Designing a minibinder against a wallaby lipocalin

The target is epididymal-specific lipocalin-8-like isoform X1 from the tammar wallaby, Notamacropus eugenii, and the sequence used may be a single domain of it. Its binding site spans the outer face of several strands, neighboring loops and a short helical stretch. The binder has 67 residues and three helices.

Target sequence: MPRLSLSMSCFDKFIGLWYEVGVISNSDVFMKPKFSIKIGVMLTALNQGGIFTMMIYDKYGQCVLEQFLAIPMGIPGKYRIPHSREFQVMGTDYENYAILEFVLLLKKKRHIVTKLYSRNSSPKPNDINIFKEFWAERDYTEEQIYMLQTDEKCTKMILYVPRRKHVIRSIGRN

Starting binder: EETREETVERVIPNVIDYLKEQLKAAKDSGDDSKANKKRIKKLEKKLKFFEAVQKGDPKAVKDLMNQ

Predicted structure:
């Protein structure tokens, strides 16, 4: 799969909601928790100097909220993020899927994880096939690829339509 | 149909409400440990950050990310 680069003019197309639906890695840092991590969401928005990114997901039964500003590294599609991490957008159609490769430097060793993001919590079969073909070129096995378990708890907390707004409006009209 | 920008504008207040609930629970727990005090400070910092995002203040967002 050829690498795709994001131009600054394409940032508008990347904003909004993404579900983390798949993971590929041969690193124990990323693979040990695979059965304990559930589908989360990523929200992106434009910000001066980079891409605002927020993530919420269930880890070991607890909701984890992480946020950062992803700073362009001067190489198209490649961004620096906090705590000795970086990522590269490996491919996206903006409308359905995005494949991001994250690199973590820990104790002078580089740990790599590749993640499939989808605009829907139930990714399309074609997007899953693109993700699997991406790793087939690198001799990873099916055991090194896993789809995240469905979780609504943490995502519901932030995805709901505010009922308080409708209730307050009704009460205030008396 | 909701645009992606409208989705961001809807989700950010929900995150703020979530953080306010977590902060209240931590403060009301009666837990005086260093771990809980650190959690409270982290939650307060996150809440200020998302409130700045909601207001569209790019300087405040950048300043808070650099802390």
């Amino acid at each position: 799969m050829p690498r795709l680069s994001l131009s600054m003019s394409c940032f508008d197309k990347f904003i909004g909601l993404w579900y983390e639906v798949g993971v590929i890695s041969n690193s124990d840092v990323f693979m040990k928790p695979k059965f304990s991590i559930k589908i989360g969401v990523m929200l992106t928005a434009l910000n001066q100097g980079g891409i605002f990114t927020m993530m919420i997901y269930d880890k070991y039964g607890q909701c984890v909220l992480e946020q950062f500003l992803a700073i362009p590294m001067g190489i198209p599609g490649k961004y620096r993020i906090p705590h000795s991490r970086e990522f590269q957008v490996m491919g996206t159609d903006y409308e359905n899927y995005a494949i991001l490769e994250f690199v973590l430097l820990l104790k002078k060793k580089r740990h790599i994880v590749t993640k499939l993001y989808s605009r829907n919590s139930s990714p399309k079969p074609n997007d899953i096939n693109i993700f699997k073909e991406f790793w087939a070129e690198r001799d990873y096995t099916e055991e090194q690829i896993y789809m995240l378990q469905t979780d609504e708890k943490c995502t519901k907390m932030i995805l709901y339509v505010p009922r308080r707004k409708h209730v307050i409006r009704s009460i205030g009209r008396n | 149909e909701e645009t992606r920008e409208e989705t961001v504008e809807r989700v950010i207040p929900n995150v703020i409400d979530y953080l306010k609930e977590q902060l209240k629970a931590a403060k009301d727990s009666g837990d005086d440990s260093k771990a809980n005090k650190k959690r409270i400070k982290k939650l307060e910092k996150k809440l200020k950050f998302f409130e700045a995002v909601q207001k569209g203040d790019p300087k405040a967002v950048k300043d808070l990310m650099n802390q």

On the target, the strands present L43, F52, M54, L65, Q67 and L69, with N47 and Q48 at one edge. M157 through P162 form one flank, and K13, I15, Y94 and E95 another. Binder helix 1 runs between these flanks, helix 2 lies over target F52 and Q67, and helix 3 approaches target Q48 and L69.

All structures and outcomes here come from computation, and no affinity has been measured. Each trial mutates the running best and is compared with it. Mutations always refer to the binder.

Trial 1 introduces P58D + N66F and gives a predicted gain. In helix 3, P58 only rests against target Q48, whereas aspartate keeps that contact and adds a hydrogen bond to target N47. An acceptor plausibly suits this amide-bearing edge. Position 66 has no consistent target contact before or after, although the mutations are not tested separately. Both are carried forward.

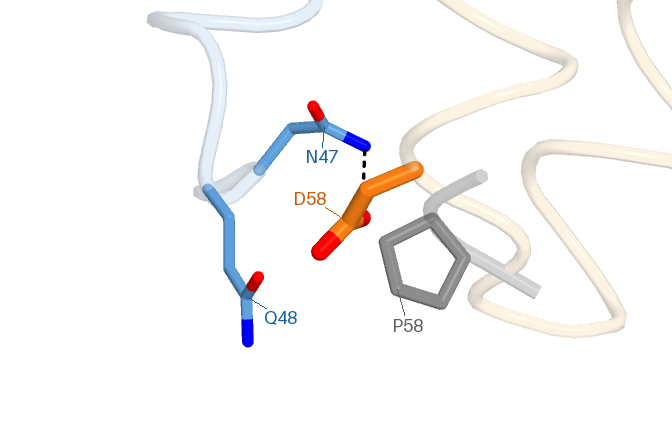
P58D beside target N47 and Q48, with the old side chain in gray, the new one in orange and target residues in blue. The close-ups each come from a single predicted structure, whose polar contacts are dashed; the description keeps to bonds found in a majority of the models.

Trial 2 makes K46H, and predicted affinity falls. From helix 2, lysine hydrogen-bonds to target Q67 and the backbone of target L65. Histidine merely touches Q67, and binder V15 also loses target M54. The shorter, stiffer side chain probably cannot put a donor where lysine does, so K46 stays.

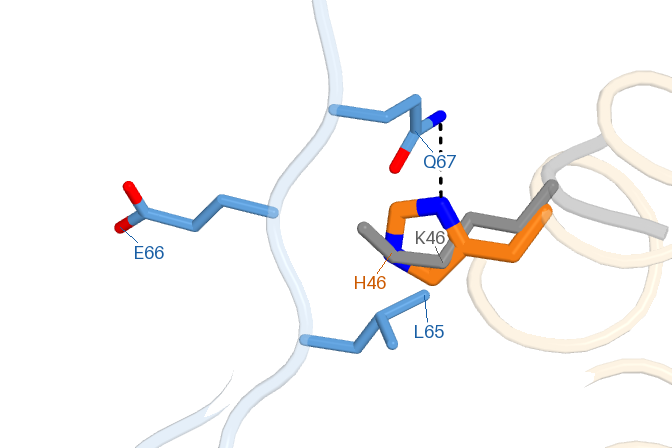
K46H near target L65, E66 and Q67.

Trial 3, E5I + V15D + F49N, brings a large predicted loss. The calculation no longer places the binder reliably, so new contacts cannot be read. Previously E5 lay against target I15, V15 against target M54 and I158, and F49 against target F52 and Q67. Putting aspartate's charge among hydrophobic side chains is a likely cost, but any of the mutations could contribute.

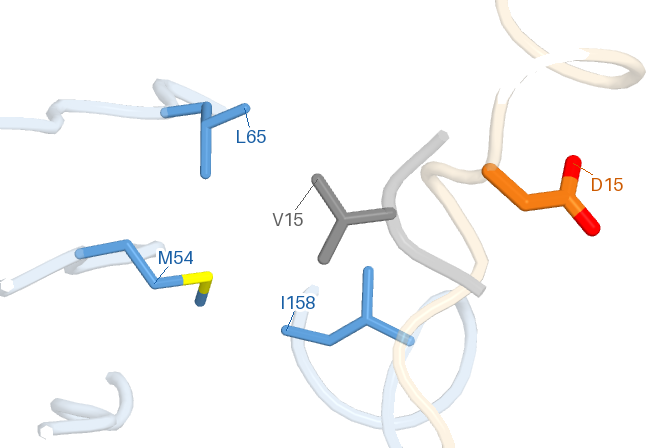
V15D, laid onto the earlier design's pose, with target M54, L65 and I158.

Trial 4, N14W + V61W, is strongly disfavored by the calculation. Again the binding arrangement is uncertain. N14 in helix 1 had hydrogen-bonded to the backbone of target I158 and Y160, while V61 in helix 3 only grazed target N47. Tryptophan cannot reproduce asparagine's compact amide, and its bulk may be hard to accommodate at either position.

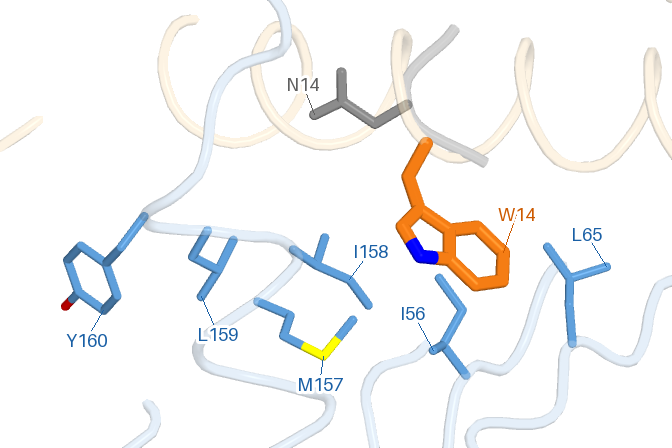
N14W with target I56, L65 and M157 through Y160.

With R10Q + K46E in trial 5, predicted binding is far weaker. No dependable model of the complex emerges. R10 in helix 1 had donated hydrogen bonds to the backbone of target L159 and Y160, and K46 to target L65 and Q67. Glutamine is shorter than arginine, and glutamate cannot donate to a carbonyl, so the pair may release both anchors together.

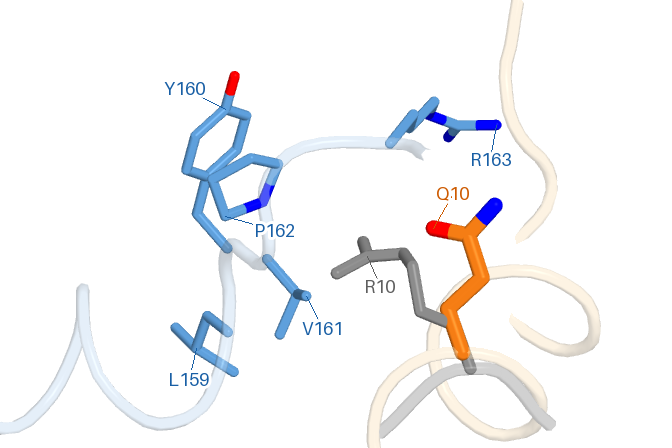
R10Q alongside target L159 through R163.

Trial 6, E5Q + K62P, yields a poorer predicted binder. Glutamine keeps glutamate's contact with target I15, and position 62 has no lasting contact in either form. Elsewhere, binder R10 loses its hydrogen bond to target Y160, and binder V11 shifts from target I158 to L159. Proline may distort helix 3 and alter the fit indirectly, though its effect is not isolated.

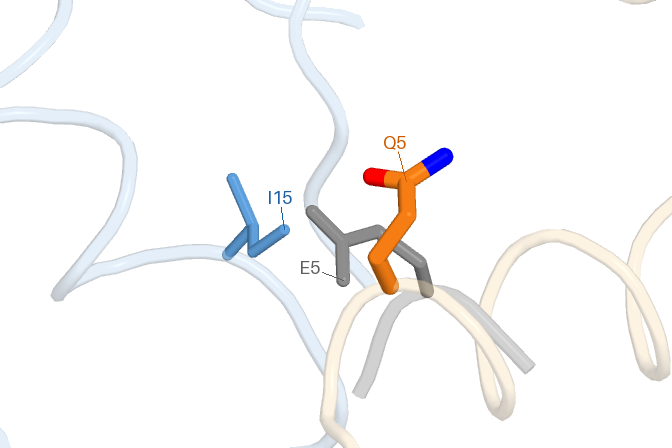
E5Q next to target I15.

Trial 7 makes E51R and leaves predicted affinity essentially unchanged. Neither side chain at this helix 2 position engages the target consistently, which probably explains why reversing the charge matters so little. The running best keeps glutamate.

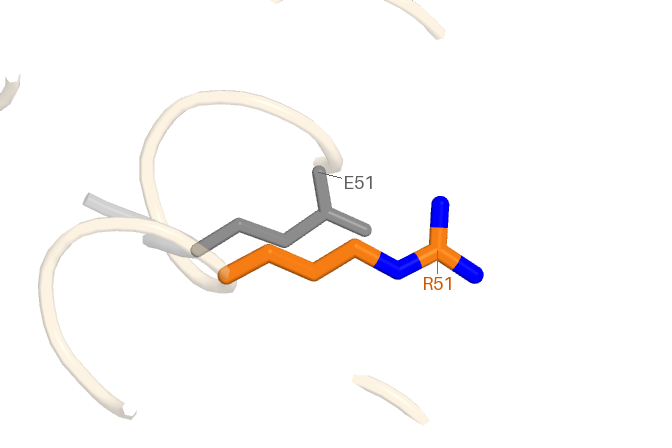
E51R, with no target residue close enough to be drawn.

Trial 8, V8Y, is a predicted loss. In helix 1, valine contacts target L43 and A45, and tyrosine extends to target F52 as well. However, binder I12 loses both L43 and F52, and binder N14 loses a hydrogen bond to target Y160. The ring seems to gain its contact by displacing a neighbor.

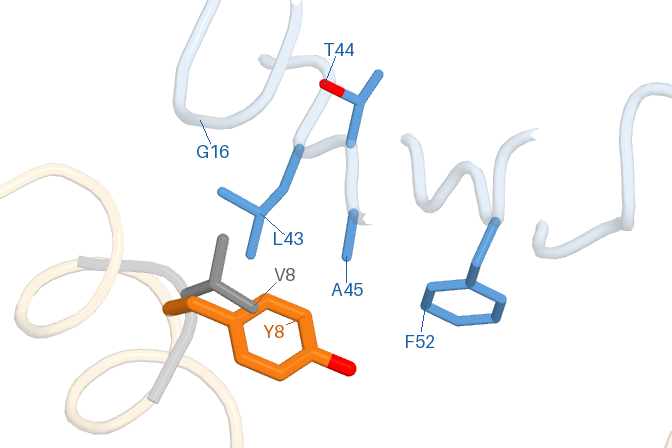
V8Y among target G16, L43, T44, A45 and F52.

In trial 9, M65L lowers predicted affinity. Methionine in helix 3 touches target L69, and leucine touches both F68 and L69. These contacts do not explain the loss, and methionine is kept.

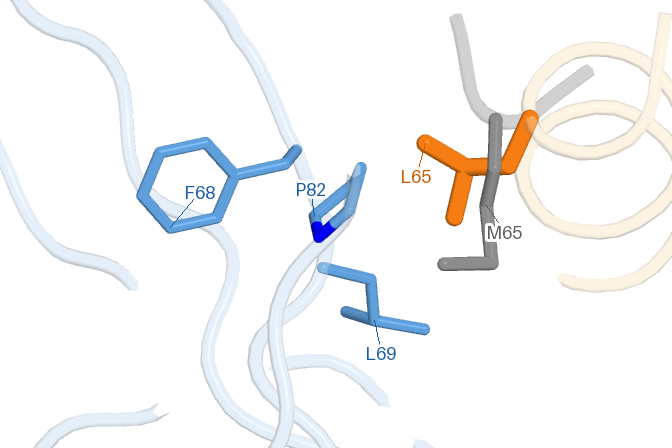
M65L near target F68, L69 and P82.

Trial 10 makes F49M, and predicted affinity rises. Phenylalanine in helix 2 meets target F52 and Q67, while methionine keeps only Q67. Around it, binder M65 now reaches target F52, binder K62 reaches target L69 and binder R4 lies closer against target E95, although binder V8 and I12 give up target A45 and F52, respectively. A flexible, slimmer hydrophobic side chain may let helix 3 settle against the strands. F49M joins the running best.

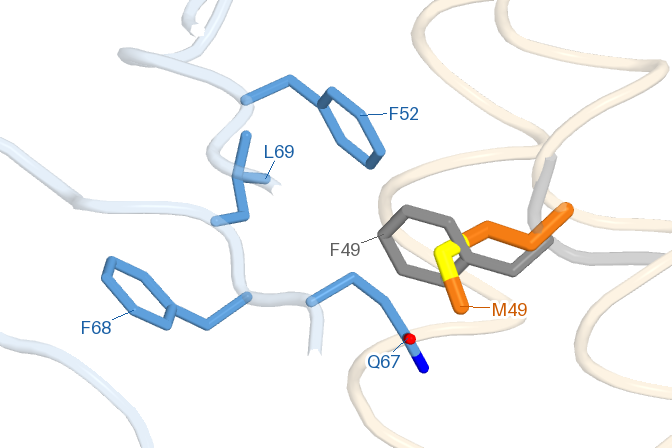
F49M with target F52, Q67, F68 and L69.

Trial 11, R4F + V8W + V15A, produces a much poorer predicted binder. All three mutations lie in helix 1. R4 had formed a salt bridge with target E95 and hydrogen bonds to the backbone of target K13 and Y94, which phenylalanine trades for nonpolar contact with target I15, G16 and A45. Tryptophan at 8 reaches target F52 while binder I12 loses target L43, echoing V8Y. Alanine at 15 scarcely reaches target M54 and I158. Each change offers a plausible share of the loss.

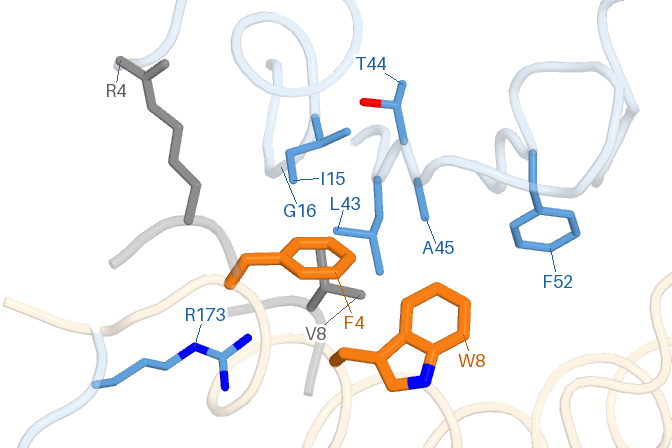
R4F and V8W with target I15, G16, L43, T44, A45, F52 and R173.

Trial 12, I12M + K55Q, is disfavored by the calculation. Isoleucine in helix 1 sits against target L43, which methionine only brushes, and binder L19 loses target L65. Position 55 stays clear of the target. Looser hydrophobic packing along helix 1 is a reasonable, though unisolated, explanation.

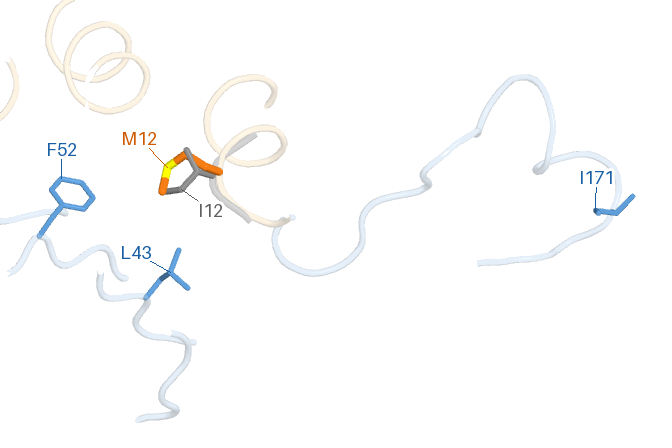
I12M near target L43, F52 and I171.

For trial 13, R4I + M65F + F66I, predicted affinity falls steeply. Isoleucine at 4 keeps target I15 but forfeits arginine's salt bridge and hydrogen bonds. Phenylalanine at 65 meets the same target residues as methionine. F66, which by now rests on target L69 and I71, loses those contacts as isoleucine. Together with trial 11, this suggests that R4 matters, although it is never changed alone.

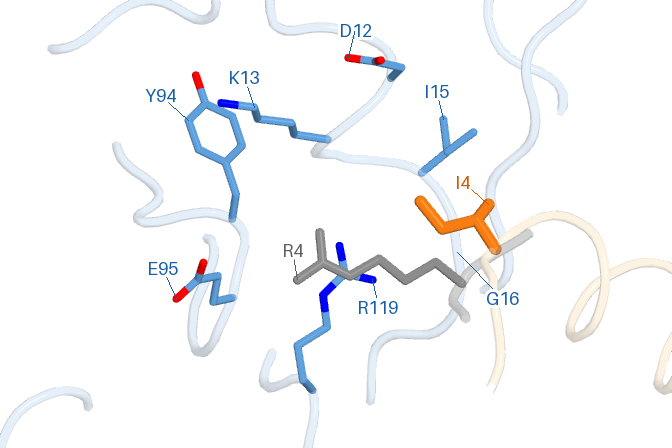
R4I with target D12, K13, I15, G16, Y94, E95 and R119.

Trial 14, E9A + E51R + M65A, gives a better predicted binder. Alanine at 9 removes a marginal contact with target R169, and position 51 remains away from the target. Alanine at 65 gives up target F52, Q67 and F68, keeping only L69. Meanwhile binder F66 gains contact with target P82 and a backbone hydrogen bond to target H83. The smaller residue at 65 may let the end of helix 3 approach that loop. E51R was neutral alone on an earlier design, but credit cannot be assigned here, and all three are carried forward.

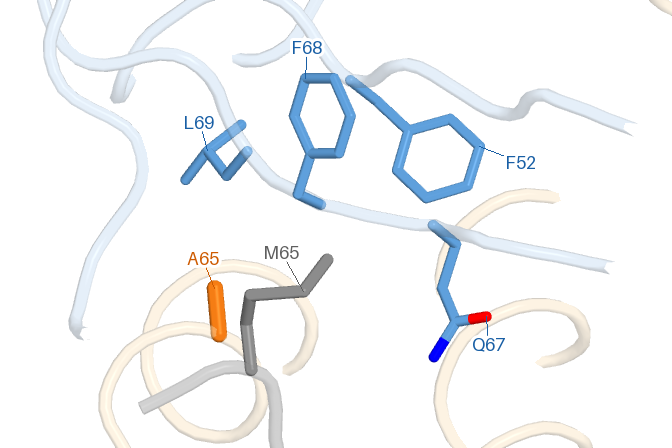
M65A facing target F52, Q67, F68 and L69.

Trial 15 combines N14Q + A65V, and predicted binding is weaker. The longer amide at 14 bonds to the backbone of target L159 instead of I158 and Y160, while binder R10 loses its own bond to L159. Valine at 65 makes only glancing contact with target L69. The extra methylene at 14 may disturb the hydrogen-bond pattern, and valine, a poorer helix former than alanine, may add to the cost.

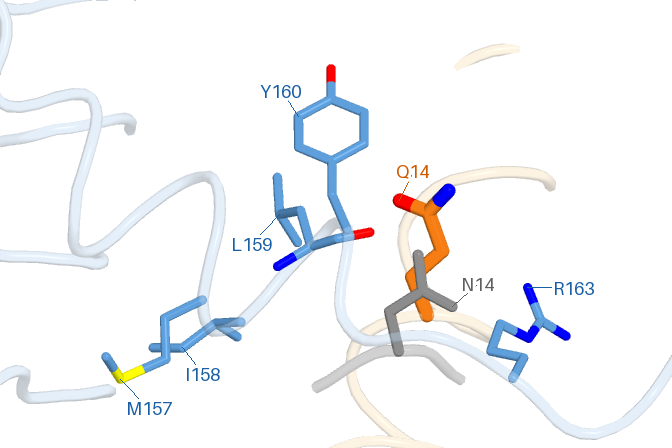
N14Q beside target M157, I158, L159, Y160 and R163.

Trial 16, R10E + V53H + D58T, results in a large predicted loss. Glutamate at 10 loses arginine's hold on target L159 through V161, as expected of an acid facing backbone carbonyls. Histidine at 53 still touches target F52, but threonine at 58 lacks aspartate's hydrogen bonds to target N47 and Q48. Binder F66 also loses its bond to target H83. Weakening several polar anchors at once probably accounts for the result.

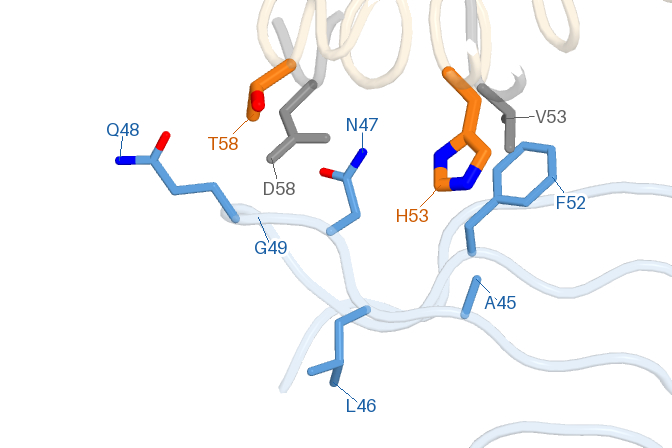
D58T and V53H with target A45 through G49 and F52.

The best design overall is that of trial 14, which carries E9A + F49M + E51R + P58D + M65A + N66F. It is a far better predicted binder than the start, and its interface is modelled with confidence.

Final binder: EETREETVARVIPNVIDYLKEQLKAAKDSGDDSKANKKRIKKLEKKLKMFRAVQKGDDKAVKDLAFQ

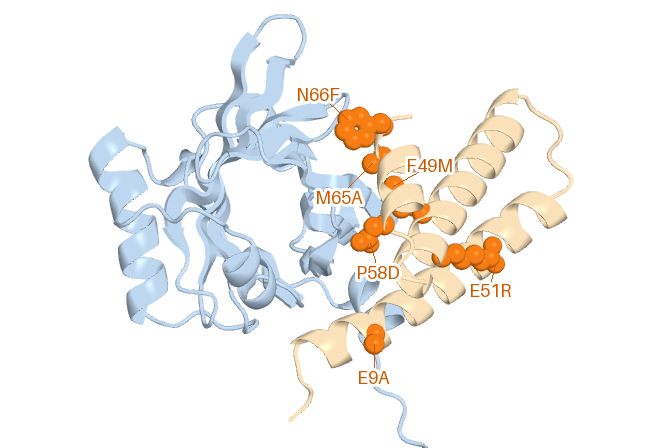
The final complex, with the target in pale blue, the binder in pale orange and side chains that differ from the start as orange spheres.

For this target, the predictions favor a closely fitted hydrophobic center. Binder V8, V11, I12, V15 and L19 cover target L43, M54, L65 and I158, with binder Y18 against target M157. Binder F50, V53 and a flexible M49 surround target F52. The roles of V11, Y18, L19 and F50 rest on modelled contacts alone.

Around that center, the predictions favor polar side chains of the right reach: binder R4 for target E95 and nearby backbone, R10 and N14 for the target backbone from I158 to Y160, K46 for target L65 and Q67, and D58 for target N47 and Q48. Helix 3 fares best with a small residue at 65 and an aromatic one at 66, near target I71 and P82. The calculation disfavors tyrosine at 8, histidine at 46 and leucine at 65. Less certainly, since these come from combined mutations, it argues against hydrophobic residues at 4, acids at 10, 15 or 46, larger residues at 14 and proline within helix 3.